Nanobody mutations against a HEPN domain-containing protein

The target was a HEPN domain-containing protein from the TACK group: MRIDPSSEVNYRMKLCLKYLERAERFFLTKDYKECVEASQLAAENAAKAVIALRMLPSWSHDPSEELLKVAEELEGEKKEIAKKLARIAHELAPEHGIATYGKPEEGLTPWDIYDNESAYEALGKARKAVELAKRILEGEF

The starting nanobody, numbered sequentially along its chain like the target, was: QVQLVESGGGLVQAGGSLRLSCAASGFTISGSLMAWYRQAPGKEREWVAAISSYTGSLKYADSVKGRFTISRDNAKNTVYLQMNSLKPEDTAVYYCYVLREGEYWGQGTQVTVSA

Backbone model:
Amino acid sequence: MRIDPSSEVNYRMKLCLKYLERAERFFLTKDYKECVEASQLAAENAAKAVIALRMLPSWSHDPSEELLKVAEELEGEKKEIAKKLARIAHELAPEHGIATYGKPEEGLTPWDIYDNESAYEALGKARKAVELAKRILEGEF
Amino acid sequence: QVQLVESGGGLVQAGGSLRLSCAASGFTISGSLMAWYRQAPGKEREWVAAISSYTGSLKYADSVKGRFTISRDNAKNTVYLQMNSLKPEDTAVYYCYVLREGEYWGQGTQVTVSA
């Protein structure tokens, strides 16, 4: 018998909020690659918090397929919100590898790739992901 | 429209204190990423302190940690920077900042710390 998913959901939300705080700090200090890196992890863990309502999230840095499966079990507007969150997590997922390794075939380190505009965009997506996750989780346990 | 108006700057002796205020209008500061920056003569503008948008947690640059305190009063829609144990190297124009759909800056308030 499963008691409830609340410990995994709470852990994922705690982790996602810590990464969002880091992303904001890095943006303010113009540490743009670090901002993108933390933004991706914030969005990834926001999605995983919602996945945790129904199943243990996998280790993948792109949780979107698992979240779409969980979205089909949600009702009303929460289903559509979960689909939007899945899209955001999917859009940011490639940034995990790029923010870590750059594009070595092009001779670009991560610090060559990211600037104010790209960091601003990633941070905005992360902030939206956190908002969406909280709306889905409201009242679920 | 988003507006930020700083006040409270001035001349103070080293070791003294000042409190800066940033009155915000056109948006609600609760839930917004609010920060203070400063720019010393001949230097780039640098981040000083922030209140995170979601948790409201407080963050500080290493150079001011323990001496400066950022805070906000949501009822007055105002952010503060309490500056204690001021040093001559704290001399700068201090800017209030918010990140919303874009970056917004106040016009700045001069802080001068004499030896």
């Amino acid at each position: 018998m499963r008691i409830d998913p609340s410990s995994e959901v709470n852990y994922r939300m705690k982790l996602c909020l810590k990464y969002l705080e880091r992303a904001e700090r890095f943006f303010l200090t113009k540490d743009y690659k670090e901002c993108v890196e933390a933004s991706q992890l914030a969005a990834e863990n926001a999605a995983k918090a919602v996945i945790a309502l129904r199943m243990l999230p996998s280790w993948s840095h792109d949780p979107s397929e698992e979240l779409l499966k969980v979205a089909e079990e949600l009702e009303g507007e929460k289903k559509e919100i979960a689909k939007k969150l899945a899209r955001i997590a999917h859009e940011l997922a490639p940034e995990h590898g790029i923010a870590t390794y750059g594009k070595p075939e092009e001779g670009l380190t991560p610090w060559d790739i990211y600037d104010n505009e790209s960091a601003y965009e990633a941070l905005g997506k992360a902030r939206k992901a956190v908002e969406l996750a909280k709306r889905i989780l409201e009242g679920e346990f | 429209q988003v507006q930020l108006v700083e006040s409270g700057g001035g001349l103070v002796q080293a070791g003294g204190s000042l409190r800066l205020s940033c009155a915000a209008s056109g948006f609600t500061i609760s839930g917004s990423l609010m920060a203070w920056y400063r720019q010393a003569p001949g230097k780039e503008r640098e981040w000083v302190a922030a209140i995170s948008s979601y948790t409201g947690s407080l963050k500080y640059a290493d150079s001011v940690k323990g001496r400066f305190t950022i805070s906000r009063d949501n009822a007055k829609n105002t952010v503060y920077l309490q500056m204690n144990s001021l040093k001559p190297e704290d001399t700068a124009v201090y800017y209030c900042y918010v990140l919303r759909e874009g970056e917004y800056w106040g016009q700045g308030t001069q802080v001068t710390v004499s030896a």

All structures and effects on binding described here were computational predictions, not measurements.

The first design carried T55K in CDR2, where the threonine only grazed target L17 and E21. Judged against the starting nanobody, the predicted effect on binding was a large reduction. The mutant could not be placed reliably, so its contacts offered no explanation, though lysine may have been too long for this spot despite the nearby glutamate. The starting sequence remained the template, the best design so far and the basis for further mutations.

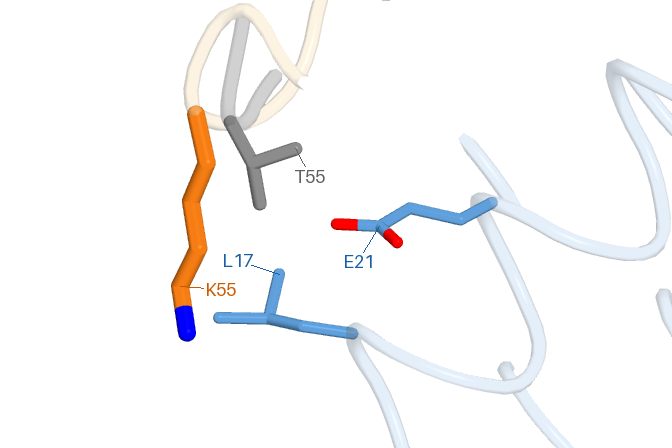
T55K laid onto the earlier pose near target L17 and E21, with the old side chain gray, the new one orange and target residues blue. In every panel, a dashed line is a polar contact in that particular model; a bond that most other predictions lack is treated as absent in the text.

Next came S53Y and S57K in CDR2, with R100A in CDR3. Binder S53 had hydrogen-bonded to target E24 through backbone and side chain, S57 had bonded to target E21, and R100 had brushed target Y120. Carrying these mutations, the nanobody was predicted to bind more weakly, and they were dropped. No dependable pose emerged. Losing two small hydrogen-bonding residues was a plausible cause, but no single mutation could be blamed.

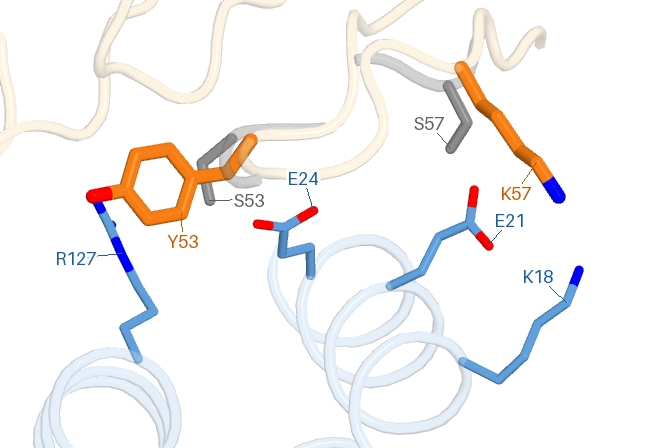
S53Y and S57K with target K18, E21, E24 and R127.

L99Y changed a CDR3 leucine that lay against target F27 and Y120. With it, the modelled association improved, and this became the template. The tyrosine kept both partners and added target N116. The pose shifted, bringing binder L33, Y37 and A50 against target F27, K30 and L28, respectively, while binder A35 left target L28 and S53 lost its bonds to target E24. An aromatic ring probably suited the two target rings better than leucine did.

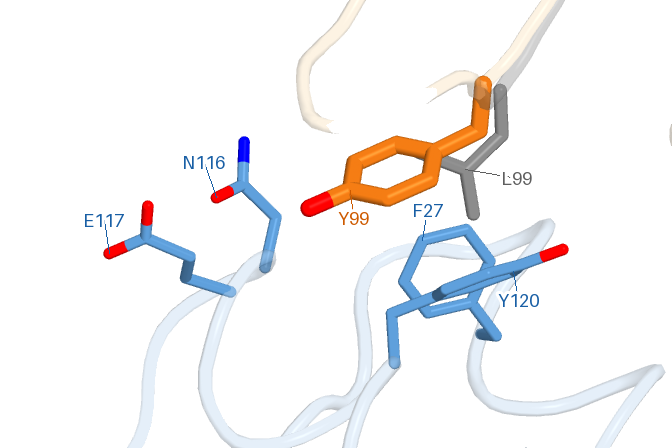
L99Y with target F27, N116, E117 and Y120, the old binder laid onto the new pose.

L33I in CDR1 was paired with Y97I in CDR3. The leucine had rested on target F27 and L28, and the tyrosine had lightly touched target F27 and K30. So mutated, the nanobody was expected to bind much less strongly, and the template stood. There was no trustworthy pose to inspect, but isoleucine branches close to the backbone and may have fitted poorly at either site.

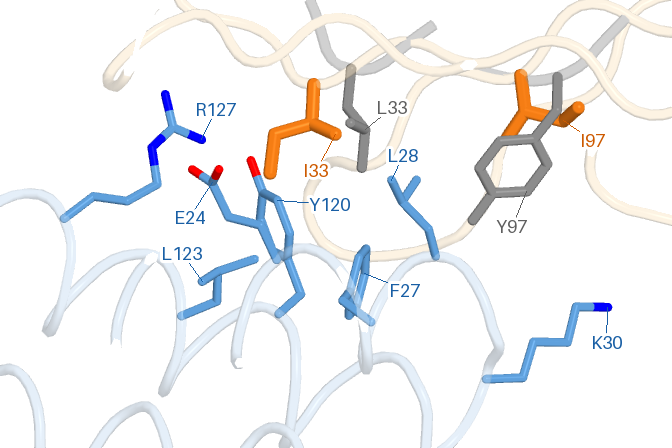
L33I and Y97I with target E24, F27, L28, K30, Y120, L123 and R127.

Y54W and S57N both altered CDR2, where Y54 leaned on target R127 and S57 now had no stable partner. Their computed effect on binding was about neutral, and neither was kept. The tryptophan reached target L20 and E24 as well as R127, while the asparagine found no lasting contact. Touching more residues was apparently not enough to improve the fit.

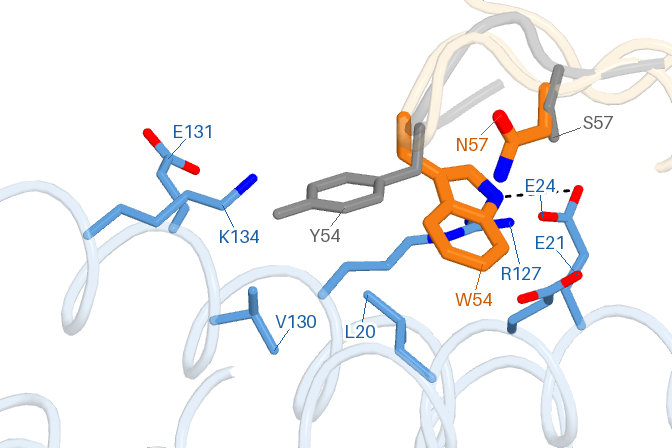
Y54W and S57N with target L20, E21, E24, R127, V130, E131 and K134.

The next design combined Y54F, S57T and Y99F. In the template, Y54 met target R127, S57 was unengaged, and Y99 met target F27, N116 and Y120. Carrying all three, the nanobody was predicted to be a stronger binder, and it became the template.

The pose moved again. Binder F54 settled against target L20, V130, E131 and K134, T57 touched and hydrogen-bonded to target E21, and F99 covered target F27, Y120, L123, G124 and R127. The backbones of binder G31 and S53 bonded to target R127 and E24, respectively, and binder E44 formed a salt bridge with target K30. The contacts that binder L33, Y37 and A50 had gained earlier disappeared. Shedding their hydroxyls may have let both rings settle on largely nonpolar helical surfaces, although the credit could not be divided among the mutations.

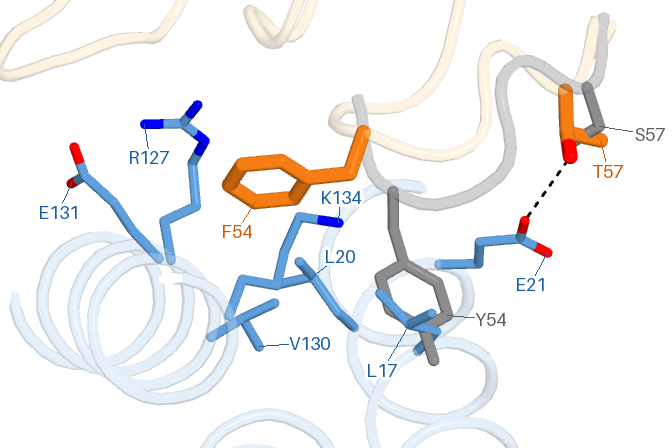
Y54F and S57T with target L17, L20, E21, R127, V130, E131 and K134, the old binder laid onto the new pose.

S32Q and L33Q in CDR1 came with Y97R. Binder S32 had skimmed target R127, L33 had packed against target E24 and L28, and Y97 also met target L28. With these mutations, the predicted association deteriorated sharply, and they were discarded. No clear binding mode emerged. Polar side chains may have deprived target L28 of its hydrophobic cover.

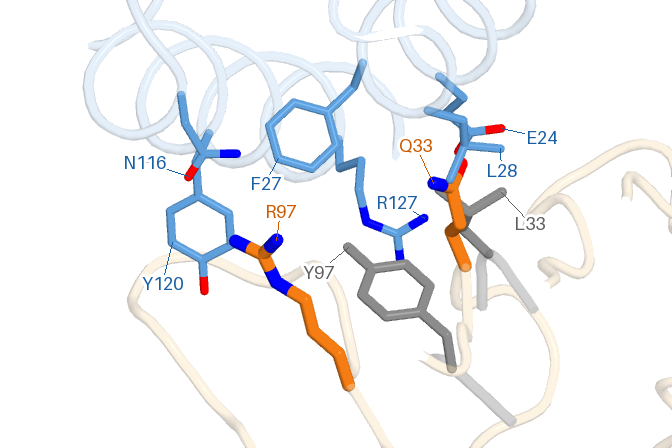
L33Q and Y97R with target E24, F27, L28, N116, Y120 and R127.

S53E alone replaced a serine that hydrogen-bonded to target E24 and R127, with a backbone bond to that glutamate too. This mutant was expected to bind less strongly and was not kept. The new glutamate bonded to target Y120 instead. Binder S52 and F54 picked up target E24, and A50 met target L28, but binder G31, L33 and E44 lost their respective links to target R127, E24 and K30. A longer, negative side chain probably could not take serine's place beside target E24.

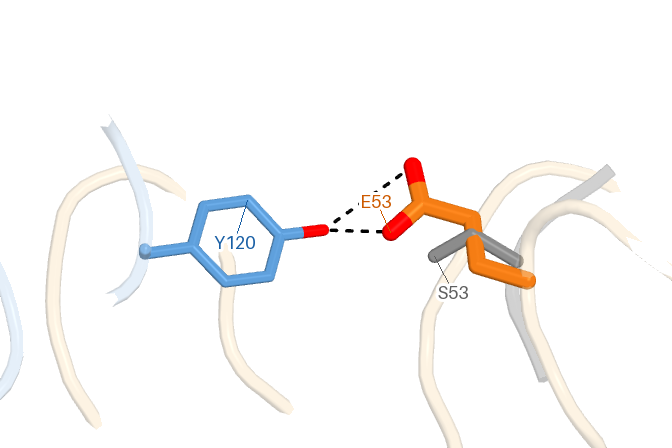
S53E with target Y120, the old binder laid onto the new pose.

S32D and A35V in CDR1 were combined with F99W. The serine and alanine had made glancing contact with target R127 and L28, respectively, while the phenylalanine covered target F27, Y120, L123, G124 and R127. The predicted effect was a large reduction in binding, leaving the template unchanged. Tryptophan may have been too bulky for that patch, but without a credible pose the CDR1 mutations remained suspects too.

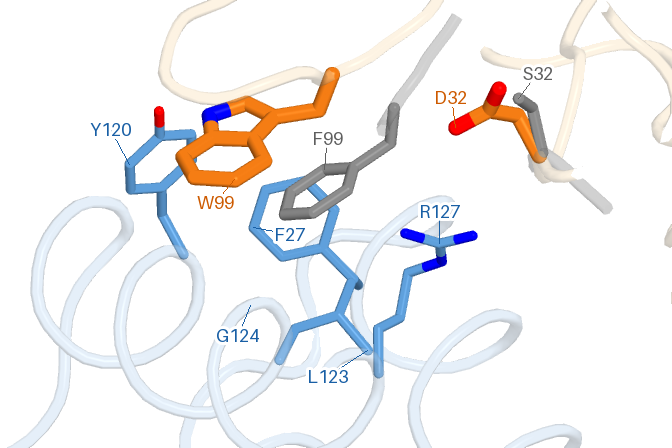
F99W and S32D laid onto the earlier pose, with target F27, Y120, L123, G124 and R127.

R100G and E103Q changed CDR3, where the R100 backbone bonded to target R127 and E103 lay against target F27 and Y120. Carrying the pair, the nanobody was computed to be a stronger binder, and it took over as template. Glycine preserved the backbone bond, glutamine kept only target Y120, and binder Y97 came away from target L28. The contacts did not explain the gain. Removing a positive charge near target R127, or freeing the loop's backbone, might have helped.

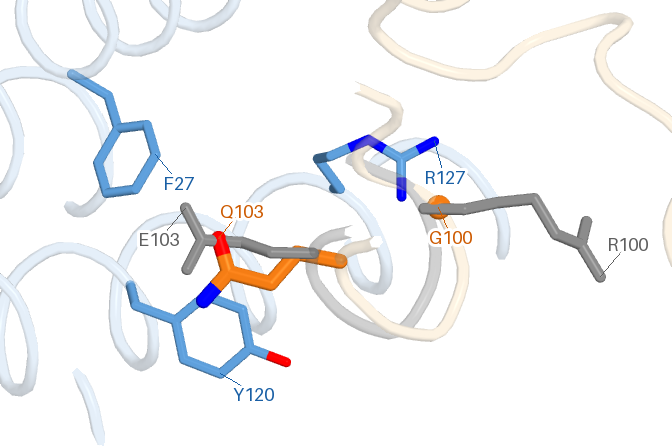
E103Q and R100G with target F27, Y120 and R127.

T57K and F99A replaced the threonine bonded to target E21 and the ring lying across target F27, Y120, L123, G124 and R127. With both, the modelled association deteriorated greatly, and the template was retained. The nanobody's position was uncertain. Alanine presumably left the ring's patch uncovered, though the lysine could also have contributed.

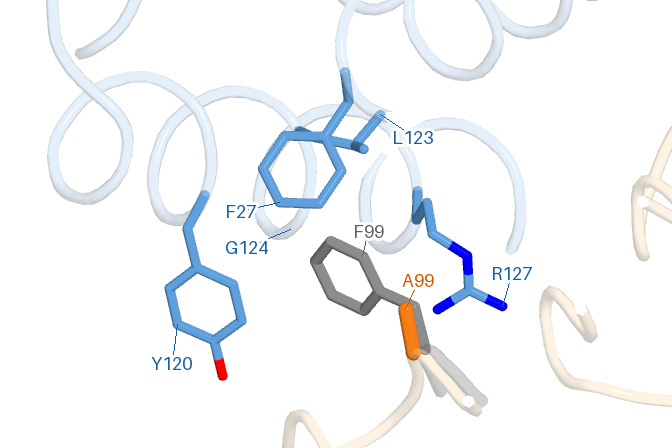
F99A laid onto the earlier pose, with target F27, Y120, L123, G124 and R127.

L33R, S53Y and F54I followed. Binder L33 had contacted target E24 and L28, S53 had bonded to target E24 and R127, and F54 had rested on target L20, V130, E131 and K134. So altered, the nanobody was predicted to bind far less strongly, and the design was set aside. It had no convincing pose. A charge beside target L28, crowding at binder position 53 and loss of the F54 ring were all possible causes.

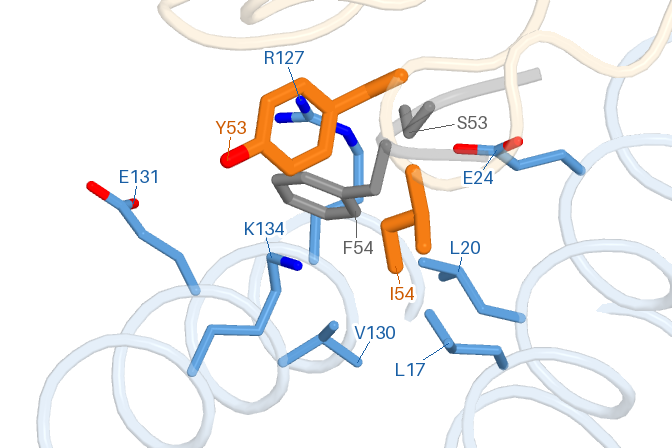
F54I and S53Y laid onto the earlier pose, with target L17, L20, E24, R127, V130, E131 and K134.

Another design joined L33Y, S53G and G100D. The leucine had touched target E24 and L28, the serine had bonded to target E24 and R127, and the glycine backbone had bonded to that same arginine. The computed effect on binding was a large reduction, so none was carried forward. With the pose unresolved, the cause stayed uncertain, although tyrosine might have crowded the leucine's site and glycine lacked the serine's hydrogen-bonding hydroxyl.

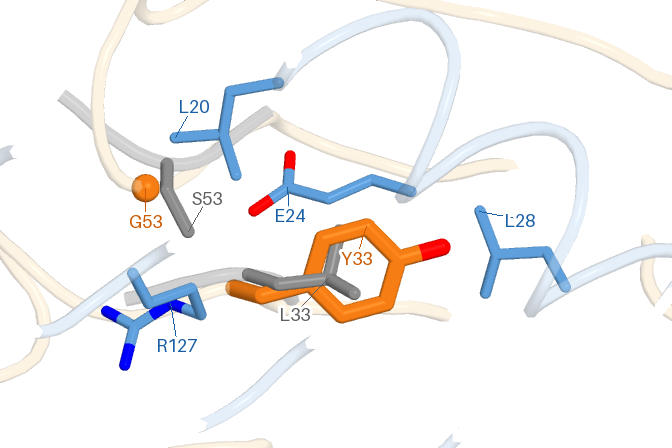
L33Y and S53G laid onto the earlier pose, with target L20, E24, L28 and R127.

Y97F and Q103F altered CDR3 residues that grazed target F27 and rested on target Y120, respectively. Carrying them, the nanobody was predicted to be a weaker binder than the template, which stayed. Binder F97 packed against target F27 and F103 kept target Y120, while the binder's R45 backbone bonded to target K30 and E101 formed a salt bridge with target K128. These apparently useful contacts did not account for the decline.

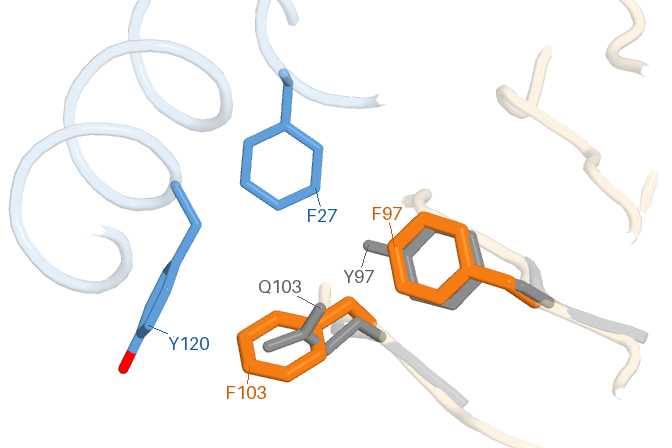
Q103F and Y97F with target F27 and Y120.

G31N and S32A changed neighbours in CDR1, the first bonded through its backbone to target R127 and the second just touching it. With this pair, the modelled association improved, and the design became the template. Both contacts persisted. Elsewhere, the binder's R45 backbone gained a hydrogen bond to target K30, and binder K59 lost one to the backbone of target E21. The local contacts gave no reason for the gain, which perhaps reflected the loop's preferred shape.

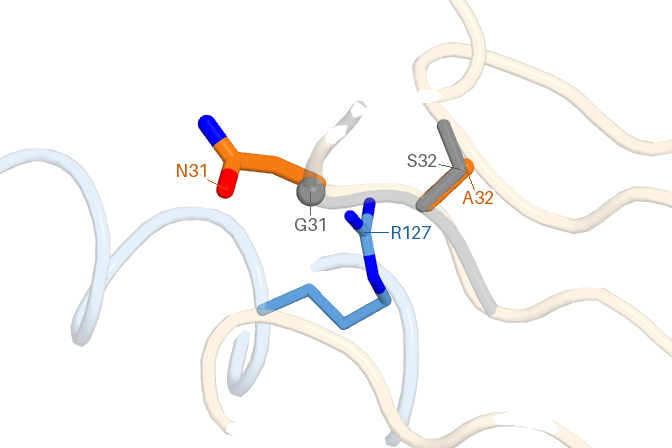
G31N and S32A with target R127.

Y97I was then made alone, at a tyrosine in only marginal contact with target F27. The mutant was expected to bind far less strongly and was dropped. Isoleucine had no steady partner. Binder N31, L33 and E44 lost their respective contacts with target R127, L28 and K30, while binder A50, S52 and F54 gained ones with target L28, E24 and R127. The tyrosine therefore probably helped shape the binding surface despite hardly touching the target.

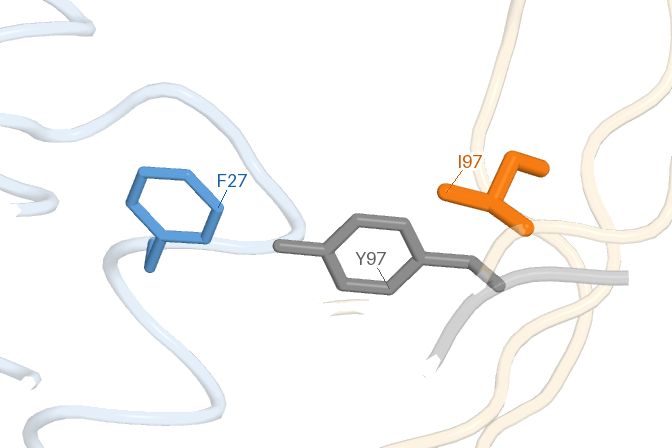
Y97I with target F27.

F99Y, G100K and Q103R were made together in CDR3. Binder F99 had covered target F27, Y120, L123, G124 and R127, the G100 backbone had bonded to that arginine, and Q103 had met target Y120. The predicted effect was a large reduction in binding, and the template held. None of the new residues kept a stable contact. Binder E44 and F54 lost target K30 and K134, respectively, and binder E101 moved away from the like-charged target E131. Since tyrosine had been acceptable at position 99 in an earlier pose, added positive charge near target R127 was a plausible cause, though not an isolated one.

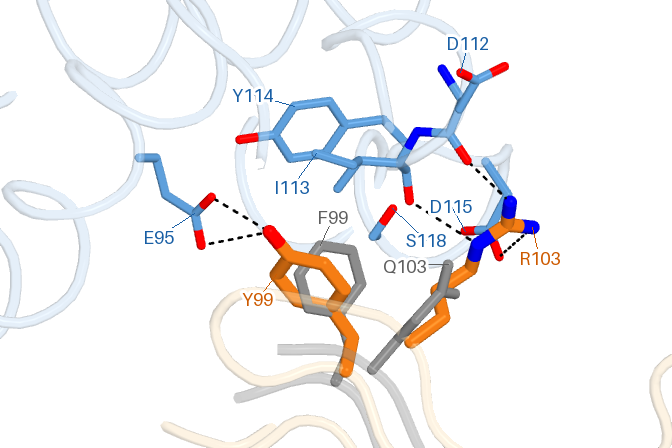
F99Y and Q103R with target E95, D112, I113, Y114, D115 and S118, the old binder laid onto the new pose.

The best design overall carried G31N, S32A, Y54F, S57T, L99F, R100G and E103Q. Its interface was modelled with confidence, and it was predicted to bind far better than the starting nanobody. Its sequence was: QVQLVESGGGLVQAGGSLRLSCAASGFTISNALMAWYRQAPGKEREWVAAISSFTGTLKYADSVKGRFTISRDNAKNTVYLQMNSLKPEDTAVYYCYVFGEGQYWGQGTQVTVSA

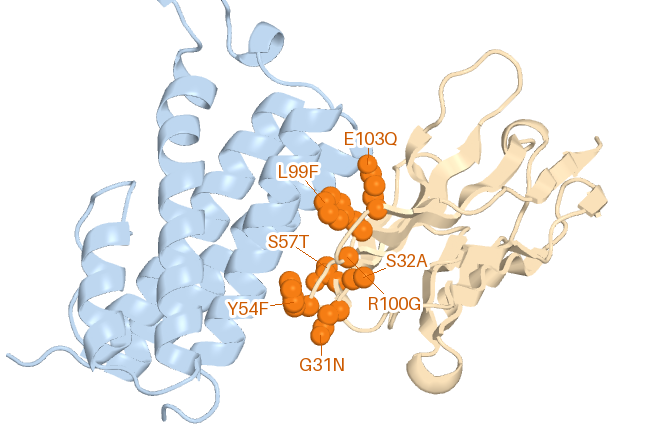
The whole final complex, with the target pale blue, the binder pale orange and side chains that differ from the start as orange spheres.

Against this target, the predictions favored two phenylalanines on the helical surface: binder F54 on target L20, V130, E131 and K134, and binder F99 on target F27, Y120, L123, G124 and R127. They also favored hydrophobic cover for target L28, supplied by binder L33 and framework Y37 and W47. Small hydroxyl-bearing residues suited the target's glutamates, with binder S53 bonding to target E24 and binder T55 and T57 to target E21. Target R127 was held by binder S53 and the backbones at positions 31 and 100, and target K30 by framework E44 and R45.

The clearest things to avoid, each tested alone, were lysine at binder position 55, glutamate at 53 and isoleucine at 97, where tyrosine was preferred. Less certainly, because they came in combinations, the predictions also disfavored replacing binder L33, or placing tyrosine or glycine at 53, isoleucine at 54, lysine at 57, alanine or tryptophan at 99, or a charge at 100 or 103.